# Substitutions in a minibinder against an OmpH family protein

The target is a bacterial OmpH family outer membrane protein.

Target sequence: MLMGKDIVGKMIVRVSLTLLLVFWGVQISAADPGKMGVVNVQKVIALSSAGKAAKTRLDEKLKGLRSSLKENEDRAKGLQQEIEKKSSVWSEEKKAEKIREFQKIKRELKAKSEDASFEVKQFQDKELEPILKTLDGIITQYGKDNGYALLSDSRAGFLYVDEAVDVTDEIIKLLDKAMAK

Starting binder sequence: SSSFLKRFAEAFEEAIGDDADDEDARDLLELLKLFADDDDEDDTDYPLYFKSYLIDNEELSEKFQELFESFLSQ

This is the structural model for those sequences.
């Protein structure tokens, strides 16, 4: 007899252990390729309470800047109209003087308008900075809490996005809660 | 050749359409034309201030912004 009872028993145990290890390894190898979502960041800012408040402050800033330049604007328009209506009855010297005054006022107004636009841009960036920083933290935490592998801006050039993966409204709610007083 | 502000002012005048009687829109258009006569550069910082004229007219403000972004992409 080439194989005893003990040799067969040892062979059965070894085969059983091998099958358990293979089964156990198969369970470990299963990986989820990850959950994806999109956020419309522009919409989050525009519809959030903090974003709306920032827009209100920006509009107030713009109105203040327009008021500060209003005298210069009115002088430029008034002088333009005076030249258009009266230049034909002026001496060449008077006409040249008025045109030089108009060009000076126009250059001053242009410089002040450029400065105002730069100031508005800096103000807008300053208003957006804390919102974007808080939003970054919210998106990071939301992704972790809901098992997302990736959350991207919906405006990243996707040709198709299912509405079910768009979490913009949830992010708006979280941003409003985080930035509430 | 036409300056950026001249081309933009002409496009905005056309976009105003039925809102041509809006005082703020006319004031903005006159200001754009005023600067277009001597504008020799394509500086884009002006439109942020110019939006102050349109705060109370959301439709024109959106049209202004869309036109401005369109011109920046040229």
């Amino acid at each position: 007899m080439l194989m005893g009872k003990d040799i067969v028993g040892k062979m059965i145990v070894r085969v059983s252990l091998t099958l358990l290890l293979v089964f156990w390894g198969v369970q470990i190898s299963a990986a989820d390729p990850g959950k994806m979502g999109v956020v419309n960041v522009q919409k989050v800012i525009a519809l959030s309470s903090a974003g709306k408040a920032a827009k209100t402050r920006l509009d107030e800033k713009l109105k203040g800047l327009r008021s500060s330049l209003k005298e210069n604007e009115d002088r430029a328009k008034g002088l333009q109209q005076e030249i258009e209506k009266k230049s034909s009855v002026w001496s060449e010297e008077k006409k040249a003087e008025k045109i030089r005054e108009f060009q000076k006022i126009k250059r001053e107004l242009k410089a002040k308008s450029e400065d105002a636009s730069f100031e508005v841009k800096q103000f807008q960036d300053k208003e957006l900075e804390p919102i974007l920083k808080t939003l970054d933290g919210i998106i990071t935490q939301y992704g972790k809490d809901n098992g997302y592998a990736l959350l991207s801006d919906s405006r990243a050039g996707f040709l198709y996005v299912d509405e079910a993966v768009d979490v913009t409204d949830e992010i708006i709610k979280l941003l409003d809660k985080a930035m509430a007083k | 050749s036409s300056s950026f502000l001249k081309r933009f002012a002409e496009a905005f005048e056309e976009a105003i359409g039925d809102d041509a009687d809006d005082e703020d829109a006319r004031d903005l258009l006159e200001l754009l034309k005023l600067f277009a006569d001597d504008d020799d550069e394509d500086d884009t910082d002006y439109p942020l201030y110019f939006k102050s004229y349109l705060i109370d007219n959301e439709e024109l403000s959106e049209k202004f912004q869309e036109l401005f972004e369109s011109f920046l992409s040229q």

All structures here, and all effects of substitutions on binding, are computed rather than measured.

## D24L

What happens when leucine replaces D24, which forms a salt bridge from the binder's helix 2 to target R66? The candidate ranks worse and cannot be placed reliably on the target. Losing the charge that pairs with the arginine is a likely cause.

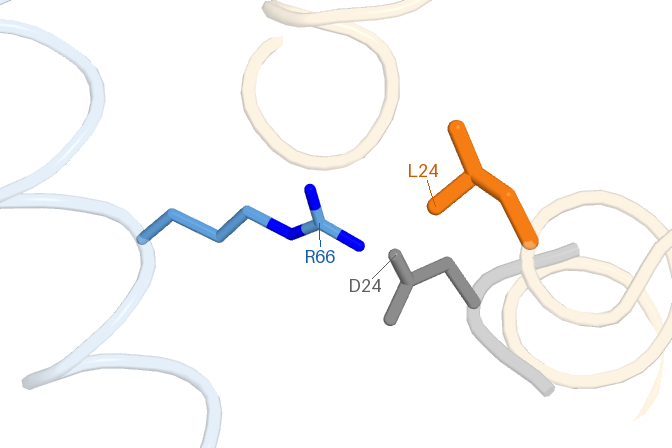
D24L near target R66, with the old side chain gray, the new one orange and target residues blue. Throughout, dashed lines are the polar contacts of just the one model drawn; a bond that most other predictions lack is treated as absent in the text.

## F35I

Can isoleucine stand in for F35 of helix 2, which rests against target L109, K110 and S113? The substitution is predicted to be tolerated but is not kept. Of those partners I35 retains only K110, so a smaller hydrophobic group apparently suffices.

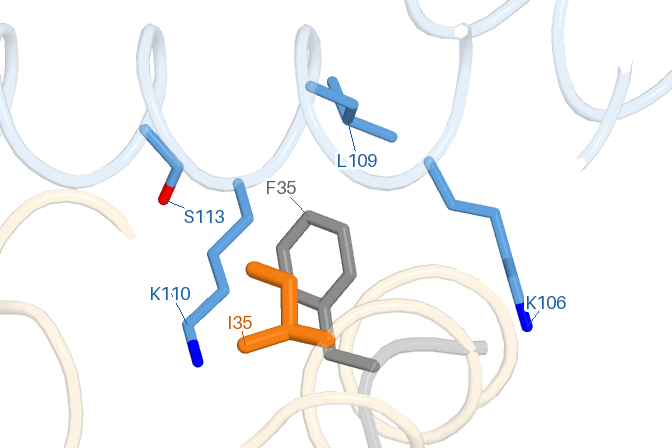
F35I with target K106, L109, K110 and S113.

## L34F/F35H/Y49A/I55M

Binder L34 touches target F102 and K106, F35 meets target L109, Y49 in helix 3 reaches target L65, L69 and E73, and loop residue I55 covers target L62. What if all four change? The modelled interface deteriorates sharply, leaving no dependable pose. Removing the widely engaged tyrosine may matter, but its effect cannot be separated from the others.

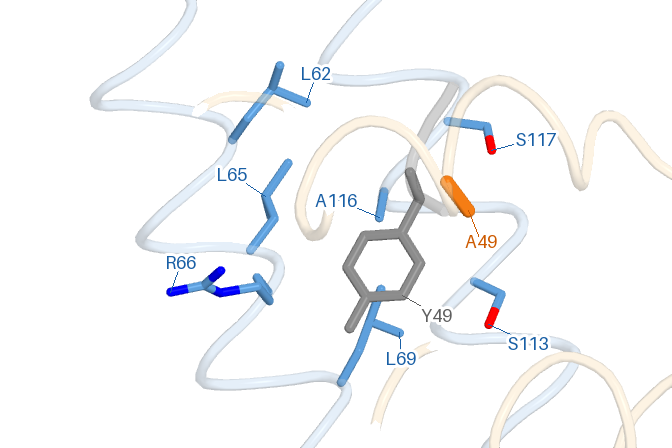
Y49A among target L65, R66, L69, S113 and S117.

## D45E/L48Y

In helix 3, D45 shares a backbone hydrogen bond with target S117, while L48 lies against target S117 and K121. How do larger residues fare? This candidate ranks better and becomes the parent sequence. E45 has no lasting contact, whereas Y48 keeps leucine's partners, adds target V120 and makes a backbone hydrogen bond with S117. The ring's broader coverage may explain the gain, though neither substitution is tested alone.

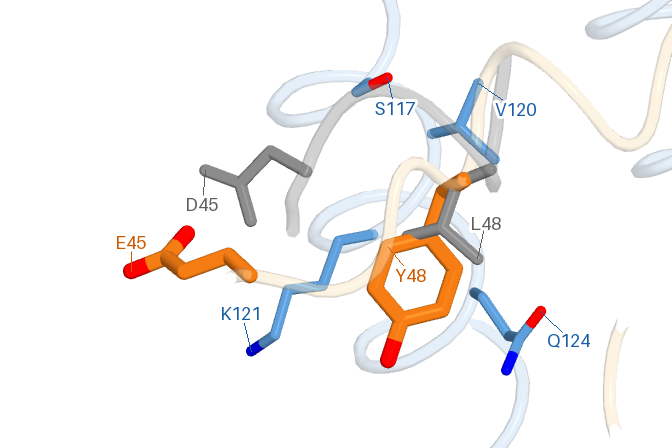
L48Y and D45E with target S117, V120, K121 and Q124.

## E30W

What does tryptophan do in place of E30, a helix 2 residue without a stable target partner? The modelled interface improves, and W30 is carried forward. It lies against target A76, K77 and L109 and hydrogen-bonds to Q80. The indole probably suits this patch by combining a broad nonpolar face with a hydrogen-bond donor.

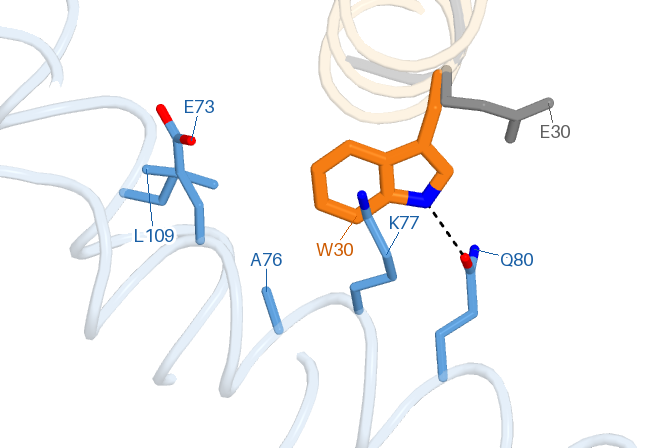
E30W with target A76, K77, Q80 and L109.

## D38L/E45Q

Binder loop residue D38 pairs with target K106 and K110, while E45 grazes target K121. What follows from neutralizing both acids? The pair is computed to be strongly unfavorable, and no reliable pose emerges. The lost salt bridges are the likelier cause, given how little E45 touches.

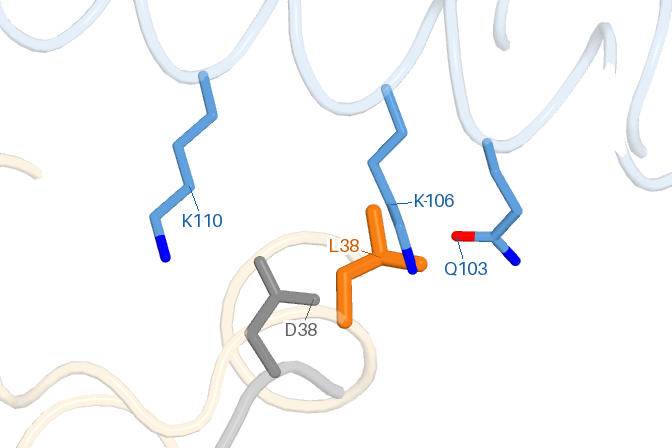
D38L superimposed on the parent pose, near target K106 and K110.

## K51L

Does leucine suit position 51 in helix 3, where lysine only brushes target L62 and Q124? The ranking hardly moves, so the parent sequence stays. The binder shifts, bringing L51 against target S113 and S117. Salt bridges form with target K70 while others to R66 and K106 break, perhaps an even trade.

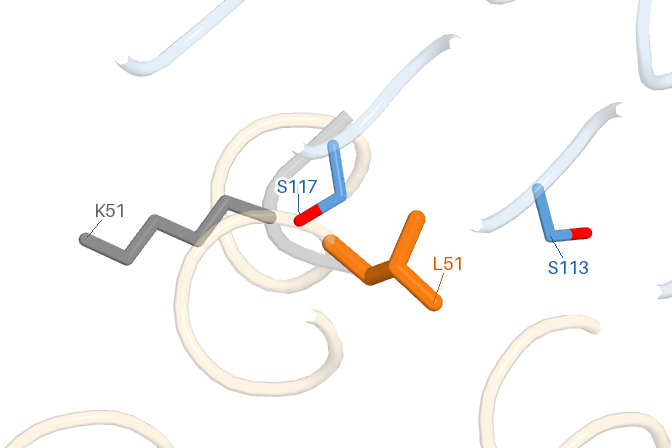
K51L near target S113 and S117, with the old binder superimposed on the new pose.

## E45A/Y46H/Y53I/I55V

In helix 3, E45 skims target K121, Y46 lacks a steady partner, and Y53 contacts target R66 and hydrogen-bonds to E73. Binder I55 touches target D59, L62 and K63. How does shrinking all four turn out? The combination is predicted to be advantageous and joins the parent sequence.

A45 now meets target E114, and H46 nestles against target K110, S113 and E114, hydrogen-bonding to S113. I53 and V55 preserve the earlier packing, though the bond from position 53 is lost. Binder Y48 also gains target L62 and a hydrogen bond to Q124. Helix 3 may simply seat better, with no single substitution clearly responsible.

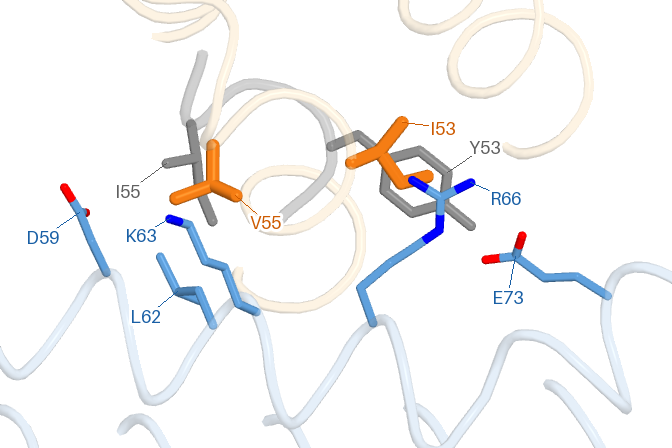
I55V and Y53I with target D59, L62, K63, R66 and E73.

## D37L/V55L

In the binder's loops, D37 pairs with target K106, and V55 sits against target D59, L62 and K63. What if both become leucine? The candidate ranks far worse, with no trustworthy placement. Either the missing salt bridge or a poor fit of leucine's different branching at 55 could be responsible.

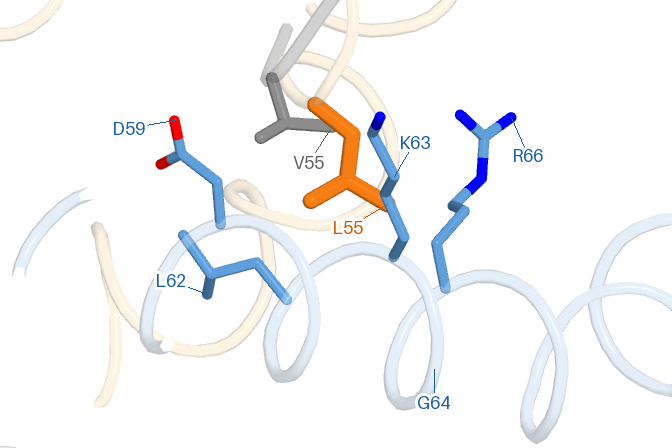
V55L superimposed on the parent pose, near target D59, L62 and K63.

## E69D

Does shortening E69, a helix 4 acid with no persistent target contact, matter? The substitution is computed to be neutral and is left behind. D69 also lacks a steady partner, which probably explains the indifference.

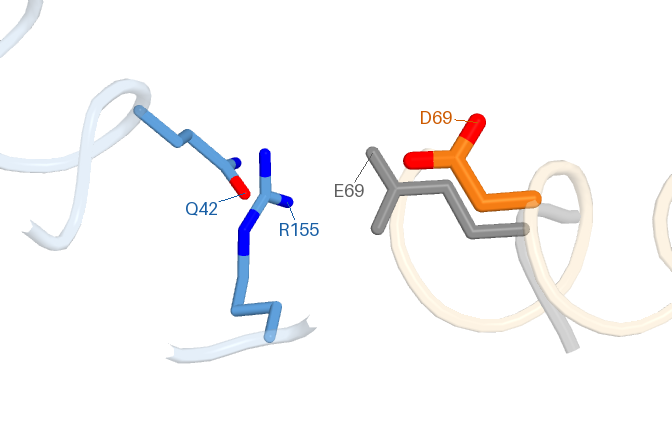
E69D with target Q42 and R155.

## P47Y

What comes of putting tyrosine at P47, which just reaches target S117 from helix 3? The modelled interface improves, giving a new parent sequence. Y47 itself still only grazes S117, so its own contacts do not explain the gain. Elsewhere, binder K51 settles against target L62 and binder E58 pairs with target K55, suggesting that removing proline lets the helix adjust.

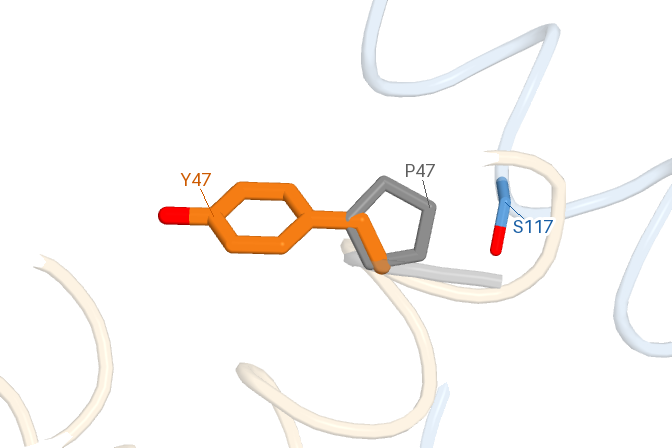
P47Y beside target S117.

## L34R

Can arginine take over from L34, which leans on target F102 and K106 from helix 2? It is predicted to be severely damaging, and the binder finds no convincing pose. A positive charge probably fits badly between an aromatic ring and a lysine.

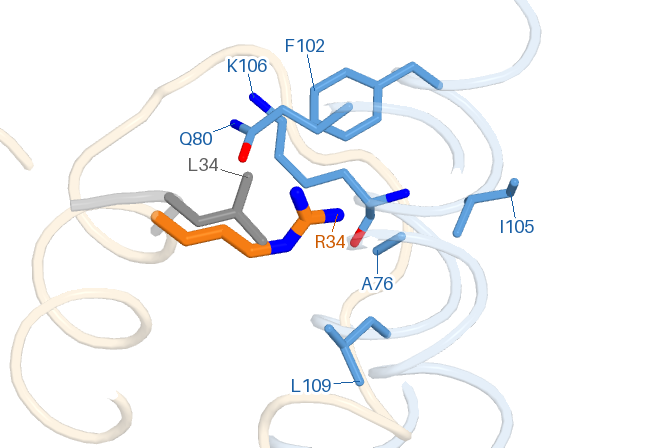
L34R superimposed on the parent pose, near target F102, K106 and L109.

## E58S

E58 in helix 4 forms a salt bridge with target K55 but lies near the like-charged target D59. How does serine compare? It ranks about the same and is not adopted. S58 holds no steady contact, so losing the attraction may be offset by losing the repulsion.

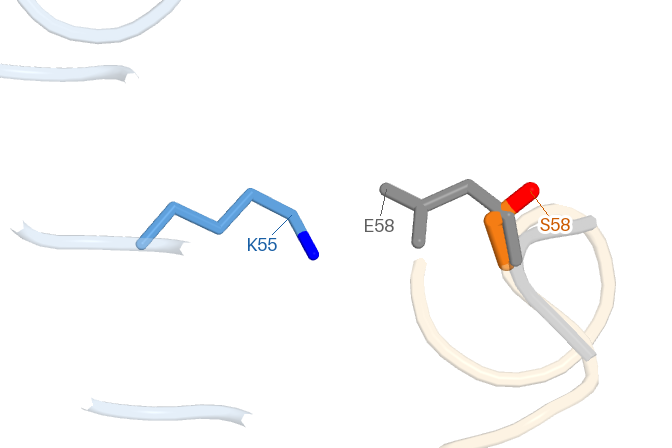
E58S near target K55.

## L34P

How does proline fare at L34, against target F102 and K106? The substitution is computed to be unfavorable. P34 keeps K106 but no longer reaches F102, and proline may also strain helix 2.

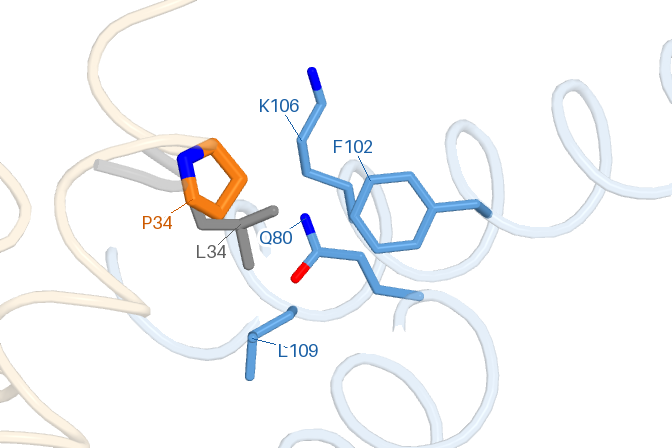
L34P with target Q80, F102, K106 and L109.

## K51L/E58L

Binder K51 now touches target L62, and E58 pairs with target K55. What do two leucines bring? The modelled interface is about as good as before, and the parent sequence stands. L51 keeps the L62 contact, plausibly replacing lysine's carbon chain, while L58 sheds both the salt bridge and the repulsion from target D59.

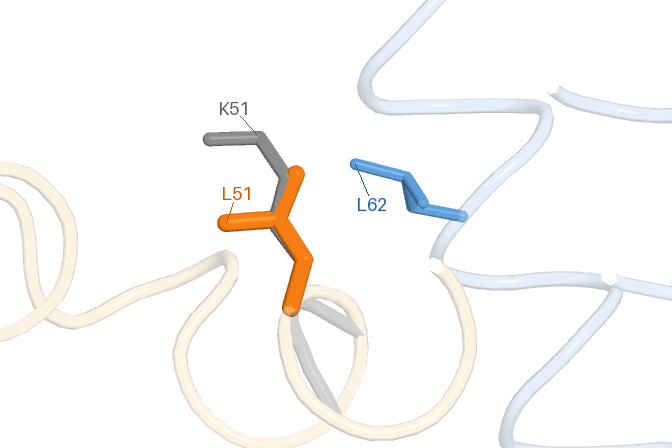
K51L beside target L62.

## L34E

Could an acid serve at L34, given that it contacts target K106 as well as F102? The candidate ranks far worse and has no well-defined pose. With both charges faring poorly, this site appears to need nonpolar packing despite the nearby lysine.

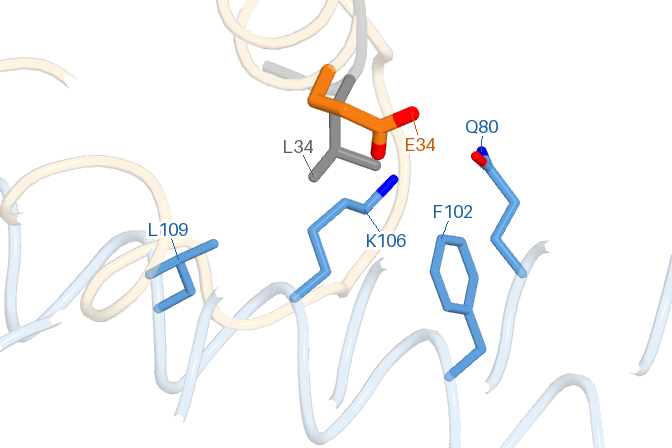
L34E superimposed on the parent pose, near target F102, K106 and L109.

## Y49I/E58D

Binder Y49 contacts target L65, L69, L109 and S113 and hydrogen-bonds to E73, while binder E58 pairs with target K55. What happens when both get shorter? The modelled interface deteriorates. D58 preserves the salt bridge, but I49 loses L109 and the E73 bond, which points tentatively to the missing ring and hydroxyl.

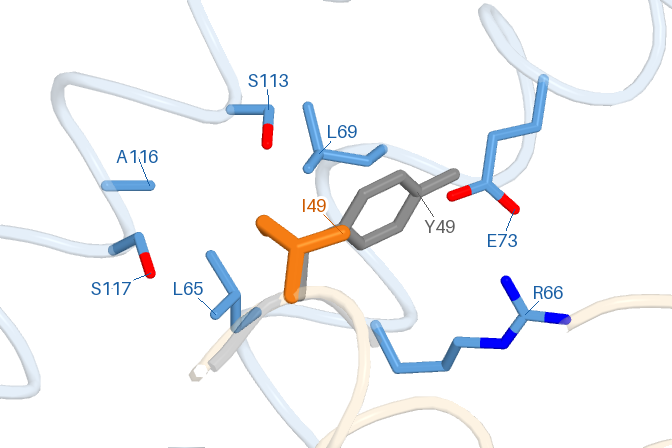
Y49I with target L65, L69, E73 and S113.

## F35R/Y47Q

Binder F35 lies across target L109, K110 and S113, and Y47 brushes target S117. What if both rings give way to flexible polar chains? The pair is predicted to be highly damaging. The binder moves, neither new residue holds a contact, and binder L34, D37 and H46 lose interactions too. Since isoleucine is tolerated at 35, placing a positive charge beside target K110 is a plausible cause, though Y47Q may contribute.

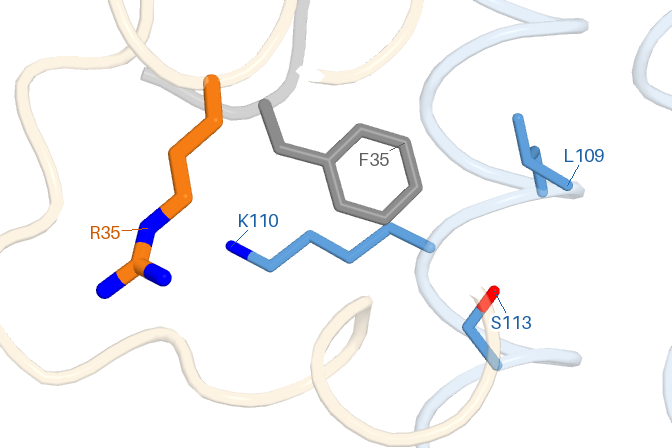
F35R with target L109, K110 and S113.

## What the target asks of a binder

The best design is the parent sequence reached with P47Y. It carries E30W/D45A/Y46H/P47Y/L48Y/Y53I/I55V and ranks far better than the start, with a confidently predicted interface.

Final sequence: SSSFLKRFAEAFEEAIGDDADDEDARDLLWLLKLFADDDDEDDTAHYYYFKSILVDNEELSEKFQELFESFLSQ

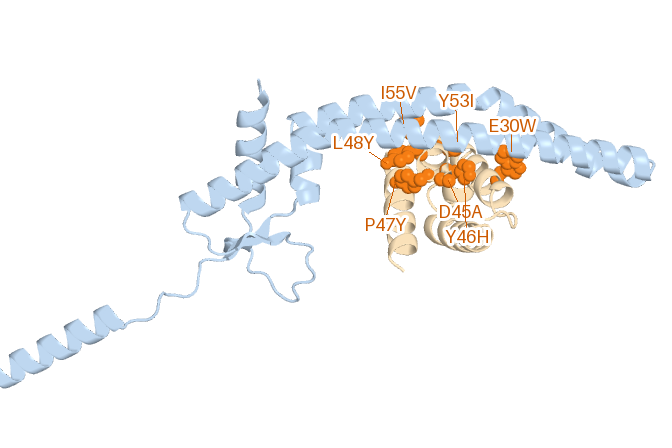
The final complex, with the target pale blue, the binder pale orange and substituted side chains as orange spheres.

The predictions favor hydrophobic and aromatic side chains on two binder helices laid against the target's helical surface. On helix 2, that means tryptophan at 30 reaching target Q80, leucine at 34 against target F102, and a hydrophobic residue at 35. On helix 3, they favor tyrosine over proline at 47, and rings that both pack and hydrogen-bond: H46, Y48 and Y49, bonding to target S113, Q124 and E73 respectively. Support for those three comes from combined substitutions.

Around this core, binder acids D27, D37 and D56 pair with the target's arginine and lysines, while positions 51, 58 and 69 tolerate the changes tried. The predictions argue against charge or proline at 34 and leucine at 24. Less certainly, they disfavor arginine at 35, removing the ring at 49, and replacing the loop acids at 37 and 38 with leucine.